A phenylalanine on a β-strand marked the middle of this site, flanked by a tyrosine and aspartates. The target was a bacterial NAD-dependent epimerase/dehydratase domain-containing protein, and the binder was a nanobody. All structures were computed, and every effect on binding was judged from the predicted interface rather than measured.

Target sequence: MNFWRDKRVIVTGGAGFLGSYIVKKLKKRGCKNIFVPLVEDYDLTKEKNVIRLYKDYPADIVIHLAAVVGGIGANRENPGKFYYDNLVMGAMLMEYARQFKVDKFVALGTIRF

Starting nanobody, numbered sequentially along the chain: QVQLQESGGGLVQAGGSLRLSCAASGGTSSLLAMAWFRQAPGKAREFAAGIRLFSGSADYEDSVKGRFTISRDNAKNTMYLQMNSLKPEDTAVYYCAAAESLIGAKLNILKYYDYWGKGTQVTVSS

Co-folded model of the target and the binder:
Amino acid sequence: MNFWRDKRVIVTGGAGFLGSYIVKKLKKRGCKNIFVPLVEDYDLTKEKNVIRLYKDYPADIVIHLAAVVGGIGANRENPGKFYYDNLVMGAMLMEYARQFKVDKFVALGTIRF
Amino acid sequence: QVQLQESGGGLVQAGGSLRLSCAASGGTSSLLAMAWFRQAPGKAREFAAGIRLFSGSADYEDSVKGRFTISRDNAKNTMYLQMNSLKPEDTAVYYCAAAESLIGAKLNILKYYDYWGKGTQVTVSS
Repeated sequence: MNFWRDKRVIVTGGAGFLGSYIVKKLKKRGCKNIFVPLVEDYDLTKEKNVIRLYKDYPADIVIHLAAVVGGIGANRENPGKFYYDNLVMGAMLMEYARQFKVDKFVALGTIRF
Repeated sequence: QVQLQESGGGLVQAGGSLRLSCAASGGTSSLLAMAWFRQAPGKAREFAAGIRLFSGSADYEDSVKGRFTISRDNAKNTMYLQMNSLKPEDTAVYYCAAAESLIGAKLNILKYYDYWGKGTQVTVSS
């Protein structure tokens, strides 16, 4: 039995360098149901959009890569705000994953200097 | 594996209505979205309407907003397109399509759709 075949997967940051590789590997492993949110459609620093994401695309597994690729949004002029937004995004995604009964939440977050 | 069968096309006078149906069978549990695309003679296939299968939310091409309504019946695995106030420029072959994977929120990207029906002709006479 292929573990991935019946899994619904969301990959945040899935259009980035690492994310596109992860999506390719999931498809190669037989995962068919994959959604990759883009920032222009789902600004995940906003709670309403995190809720909308999970309503639009129910998931069994969420792979959160956005913090690994430098986050979502244009917070360059405010490094502290950028850091805050990434932490809040991760926390919201994880809490709503719990509320929407996502089976597994995987975060590859690394603090960048 | 997923098979799509359209029905409900035909000839109608301008101002009239038609309801298209698309029955899905096979491994439909992997689908994220379904949509109607249309192709007029000599033109590219273009998006008309799409629906997200879990939320039921829908997107429409600007020229059909307010006239077309997409819906689905989960128990029957069937998507519908209610077309009201039809115009001659709505004349086209209407294709049902289904997608397993999406990047972004847009439902109008033709290459995301993995499965297609054979199409049903809609002709609107003036």

In the starting model, binder L102 and G104 in CDR3 formed backbone hydrogen bonds with the target stretch from I34 to V36, around that phenylalanine, F35. CDR1 lay against target K32, N33, F35 and Y57, and CDR2 reached target D56 and P58. This design was the first lead, and each variant's swaps were made in the lead of the time.

G104A gave a poorer predicted binder. Binder G104 had shared a backbone hydrogen bond with target V36, and with alanine the complex could not be modelled reliably. Glycine can adopt backbone angles and fit spaces that other residues cannot, so even a methyl group may have been too much.

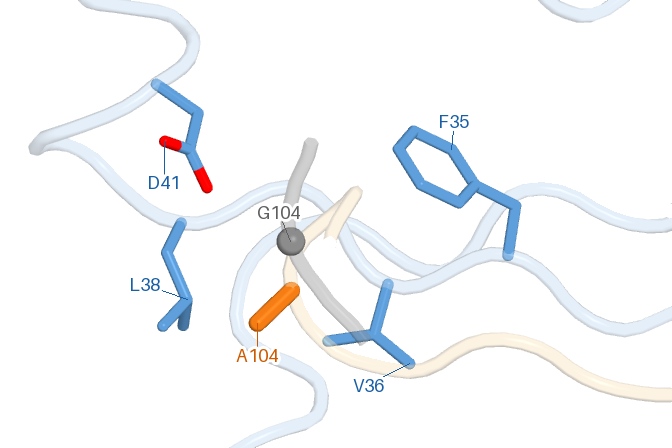
G104A near target F35, V36, L38 and D41, with the old side chain gray, the new one orange and target residues blue. These views use one predicted model apiece and draw its polar contacts as dashes; the text follows the consensus of the predictions, so the two can differ.

With L32V+L107W, predicted affinity fell. Binder L32 in CDR1 had rested against target N33, F35 and Y57, while L107 in CDR3 only grazed Y57. The variant had no dependable placement. Valine may have been too short or tryptophan too bulky, but their effects could not be separated.

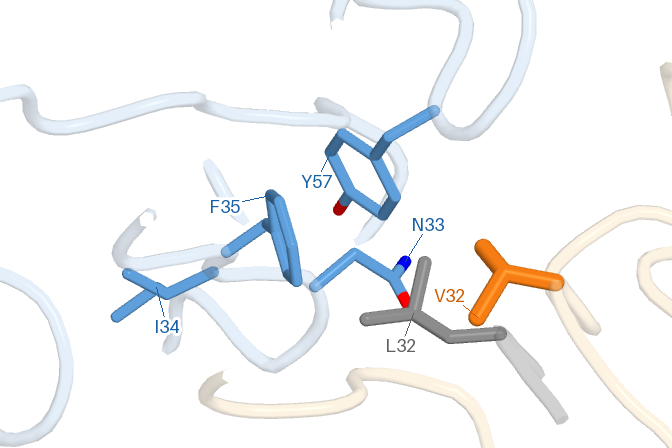
L32V beside target N33, I34, F35 and Y57.

S101R+G104S underperformed in silico. Binder S101 had hydrogen-bonded to the backbone of target K32, and G104 to that of V36, but the new binding mode was uncertain. Losing glycine may have sufficed, as with G104A, though arginine also brought positive charge near a target lysine.

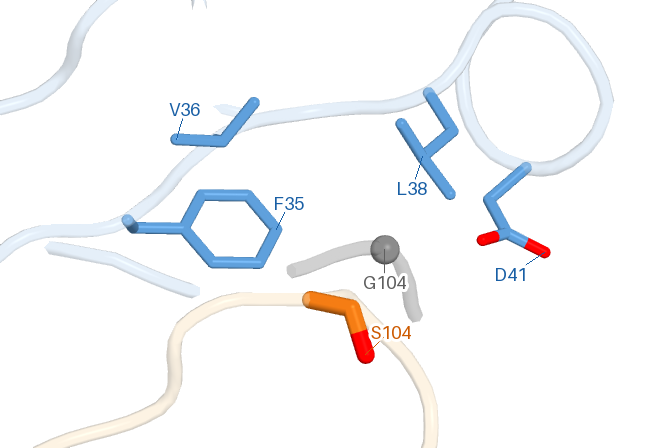
G104S with target F35, V36, L38 and D41.

S29G+G104S ranked worse, again without a trustworthy complex. Binder S29 in CDR1 had merely brushed target N33, so the loss of G104 opposite target V36 seemed the likelier cause.

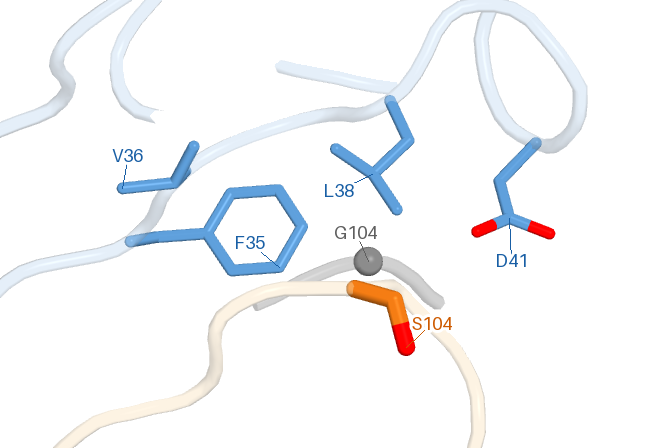
G104S facing target F35, V36, L38 and D41.

L32Y was a better predicted binder and became the current lead. Tyrosine kept leucine's contacts with target N33, F35 and Y57 and added a hydrogen bond to the backbone of target P58. Further hydrogen bonds appeared from binder R52 to target Y57, from the binder E100 backbone to target N33, and from binder S101 to the target I34 backbone. A ring with a polar tip plausibly suited this aromatic patch and helped seat the neighboring loops.

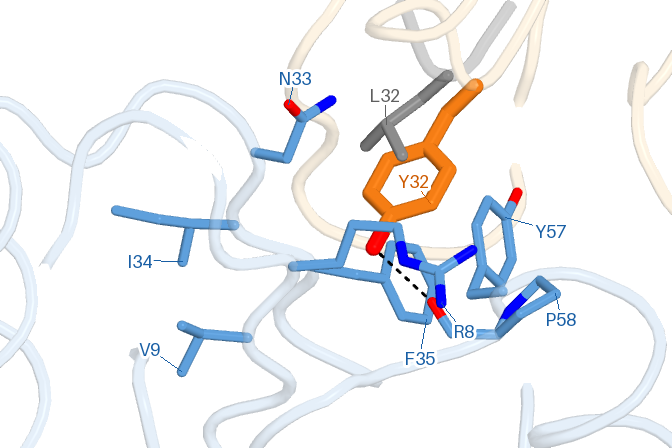
L32Y among target R8, V9, N33, I34, F35, Y57 and P58.

The modelled interface deteriorated sharply with L102I+L107M. Binder L102 had paired its backbone with target I34 and V36 and laid its side chain against F35 and Y57, whereas L107 had no consistent contact. No reliable arrangement emerged. Isoleucine branches next to the backbone, which may have disturbed that close fit.

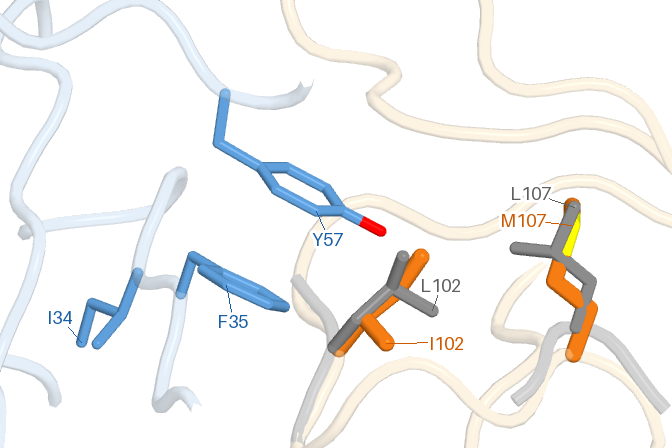
L102I and L107M with target I34, F35 and Y57.

R52I+S57H ranked far worse. In CDR2, binder R52 had leaned on target D56 and hydrogen-bonded to Y57, while binder S57 made only glancing contact with D56. The variant's placement was doubtful. Isoleucine could offer neither arginine's hydrogen bonding nor its charge beside an aspartate, although histidine may also have contributed.

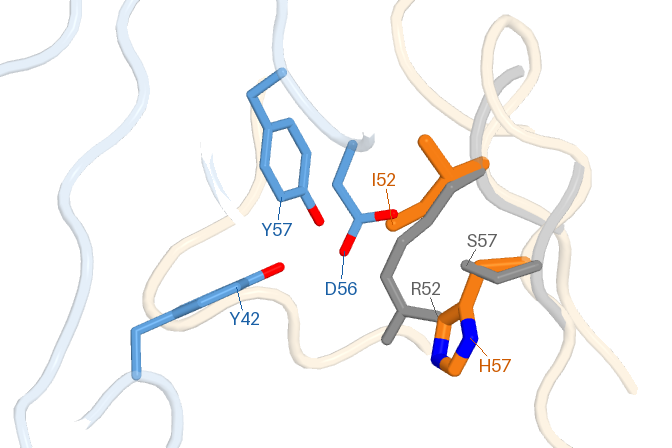
R52I and S57H, laid onto the earlier design's pose, near target Y42, D56 and Y57.

Predicted affinity rose with F54H+A105T, which became the current lead. Binder F54 had touched target P58; histidine instead lay against D56 and Y57 and hydrogen-bonded to Y57. In CDR3, T105 kept alanine's backbone hydrogen bond to target D41 and added one through its side chain, but no longer touched Y42. Binder Y32 lost its bond to target P58, and R52 lost its contacts with D56 and Y57, so those were evidently dispensable here. Both swaps put hydrogen-bond donors beside polar groups, and neither could be credited alone.

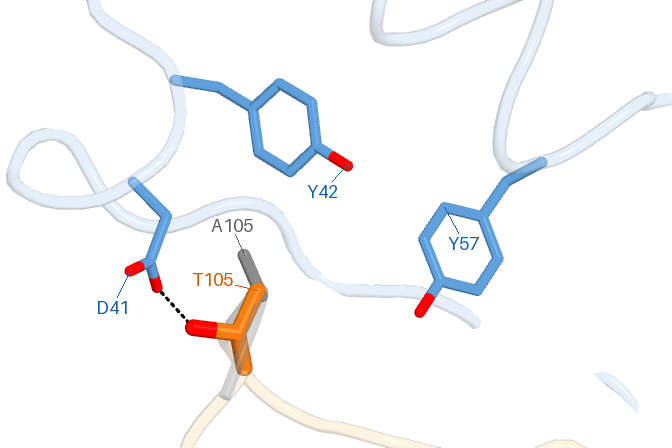
A105T next to target D41, Y42 and Y57.

S30A+I103D was a much poorer predicted binder and could not be placed with confidence. Binder S30 had bonded to target N33 through its backbone, which alanine could in principle still do. Binder I103 had covered target V36 and L38, so putting a charge against those hydrophobic side chains was probably the greater problem.

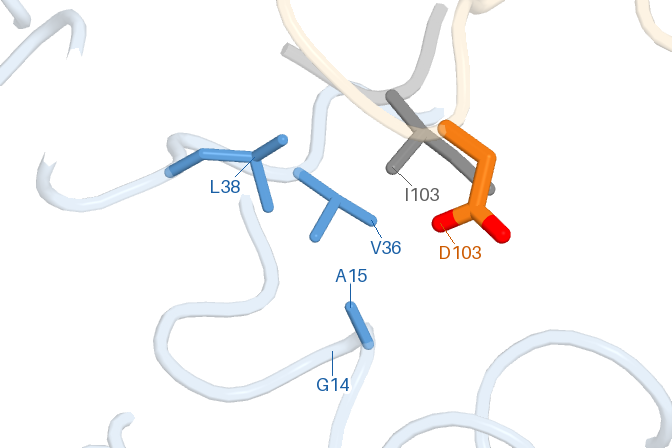
I103D, laid onto the earlier design's pose, with target G14, A15, V36 and L38.

T28E+L102I underperformed badly in silico, leaving the binding mode unresolved. Binder T28 had been at the fringe, just reaching target R5 and K32, where glutamate might have been expected to fit. The repeated setback with L102I suggested that leucine's shape mattered against target F35, though that swap was never tested alone.

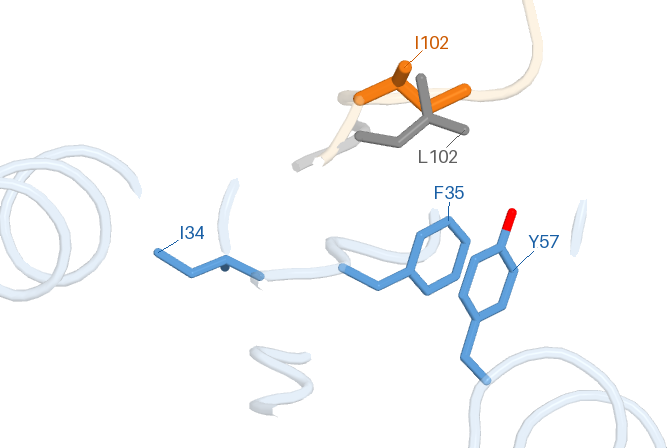
L102I, laid onto the earlier design's pose, beside target I34, F35 and Y57.

Y32L+T105S ranked worse. Binder S105 preserved threonine's contacts with target D41, but L32 touched N33 and F35 without reaching Y57. Binder H54 also left target Y57 for P58, and the E100 backbone bonded to target I34 instead of N33, while binder S30 gained contact with target K32. Together with the earlier L32Y result, this pointed to the missing tyrosine as the likelier cause.

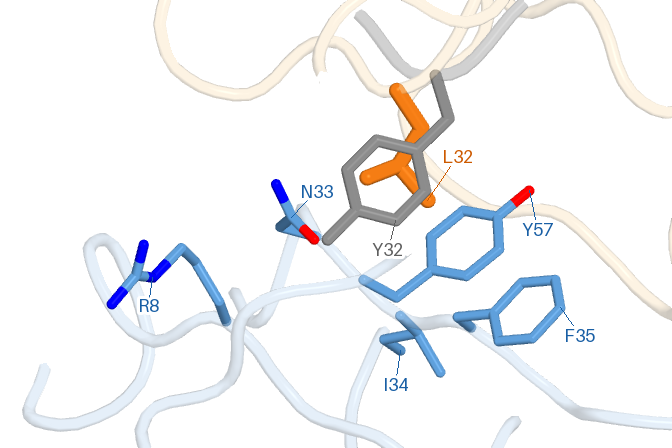
Y32L with target R8, N33, I34, F35 and Y57.

The modelled interface improved with E100P+L110E, and this pair was carried into the current lead. In CDR3, P100 kept the backbone hydrogen bond to target N33 but gave up glutamate's contact with K32. Position 110 had no lasting target contact before or after. The contacts did not explain the gain; proline may have stiffened the loop in a useful shape.

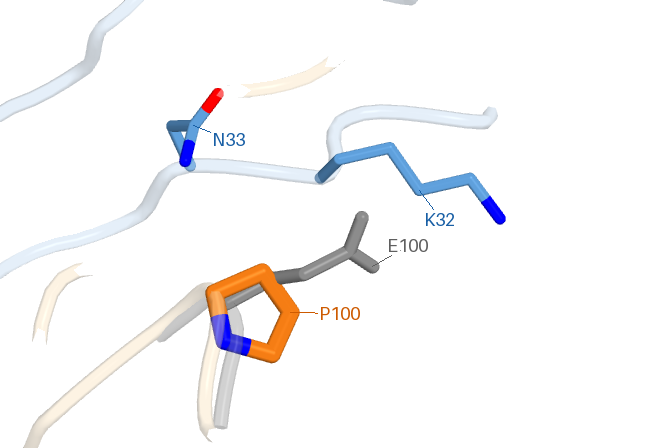
E100P alongside target K32 and N33.

With L31N, predicted affinity fell steeply and the complex became uncertain. Binder L31 in CDR1 had no consistent target contact, so the interface offered no direct explanation. Its hydrophobic side chain may have supported the binder's own loops.

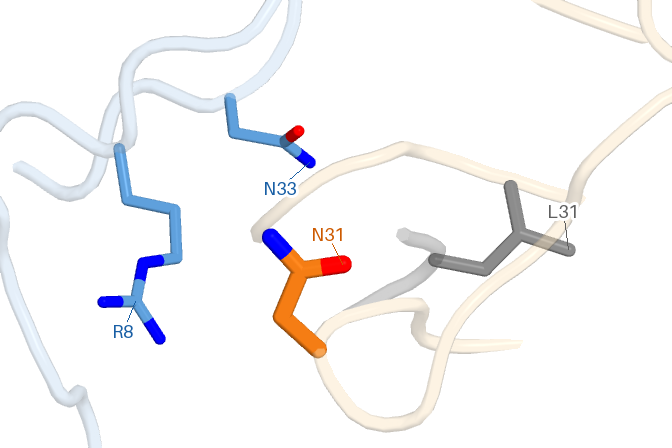
L31N, laid onto the earlier design's pose, near target R8 and N33.

H54Y+P100N ranked much worse. Binder Y54 still touched target D56 but met P58 where histidine had met Y57. Binder N100 retained the backbone bond to target N33 and regained contact with K32. The larger ring may have fitted less well, or the loop may have missed proline's rigidity.

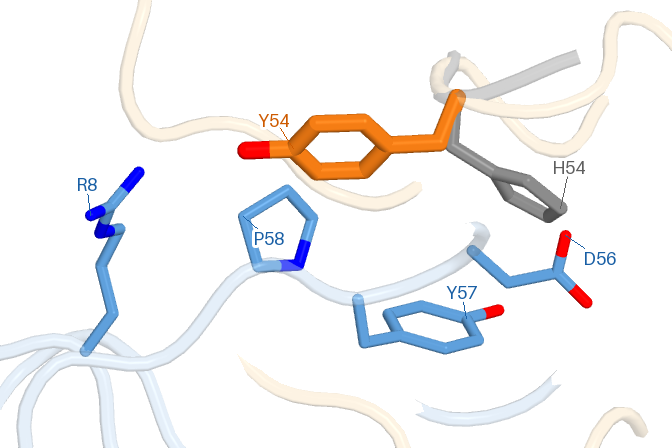
H54Y with target R8, D56, Y57 and P58.

S29R+H54Y gave a poorer predicted binder. Binder R29 touched target K32, as serine had in the current lead, but placed its positive charge near target R5. Binder Y54 contacted only P58, giving up D56 and Y57. Repulsion and the shifted ring were both plausible costs.

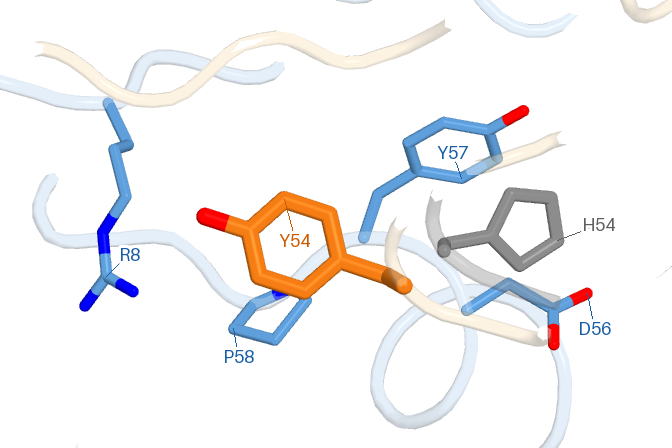
H54Y among target R8, D56, Y57 and P58.

For S101I+L102W, the modelled interface deteriorated severely, with no credible docking. Binder S101 had touched target I34 and hydrogen-bonded to the K32 and I34 backbones, and L102 had held the backbone pairing beside target F35. Isoleucine removed the hydroxyl and tryptophan added considerable bulk, either of which could have broken this close approach.

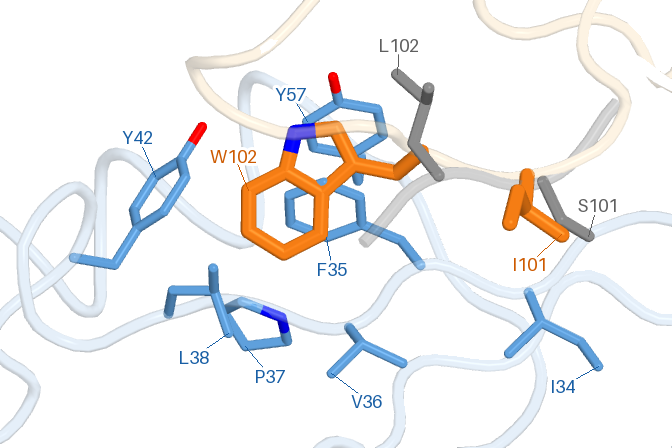
L102W and S101I, laid onto the earlier design's pose, with target I34, F35, V36, P37, L38, Y42 and Y57.

G104S+T105V was a far poorer predicted binder, with no secure placement. Serine again displaced the glycine bonded to target V36. Valine matched threonine's shape but lacked the hydroxyl that had bonded to target D41, so both swaps may have hurt.

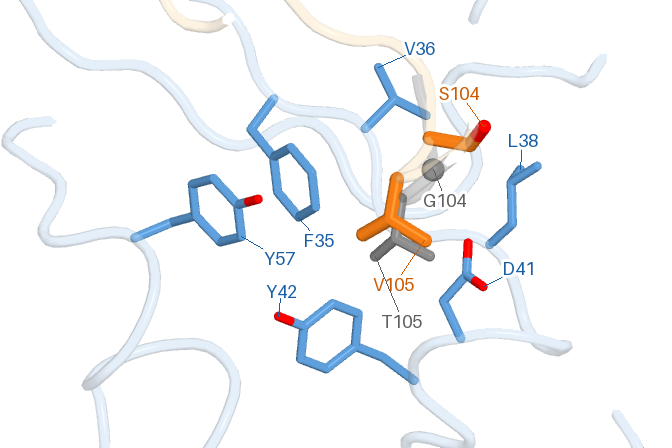
T105V and G104S beside target F35, V36, L38, D41, Y42 and Y57.

The best design overall carried L32Y+F54H+E100P+A105T+L110E. It ranked far better than the start, and its interface was predicted with confidence.

Final sequence: QVQLQESGGGLVQAGGSLRLSCAASGGTSSLYAMAWFRQAPGKAREFAAGIRLHSGSADYEDSVKGRFTISRDNAKNTMYLQMNSLKPEDTAVYYCAAAPSLIGTKLNIEKYYDYWGKGTQVTVSS

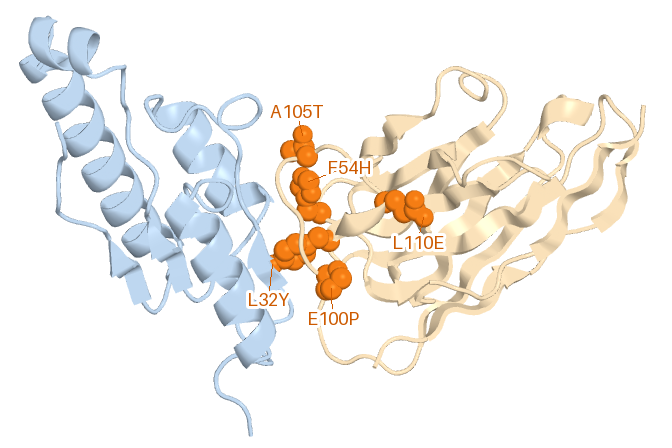
The final complex, with the target pale blue, the binder pale orange and side chains that differ from the start as orange spheres.

For this target, the predictions favored a CDR3 running along the backbone from target K32 to V36. That meant a small hydrogen-bonding serine at binder 101, leucine at 102 against target F35, a hydrophobic residue at 103 over V36 and L38, and glycine at 104. A hydroxyl at binder 105 suited target D41. Around target Y57, the models preferred tyrosine at binder 32 and histidine at 54. Support for H54, T105, P100 and E110 came only from paired swaps.

The predictions argued against any side chain at binder 104 and against a polar replacement for L31, despite its lack of steady target contact. More tentatively, they disfavored β-branching or extra bulk at 102, large residues at 101, negative charge at 103, tyrosine at 54, a hydrophobic replacement for R52, and positive charge near target R5.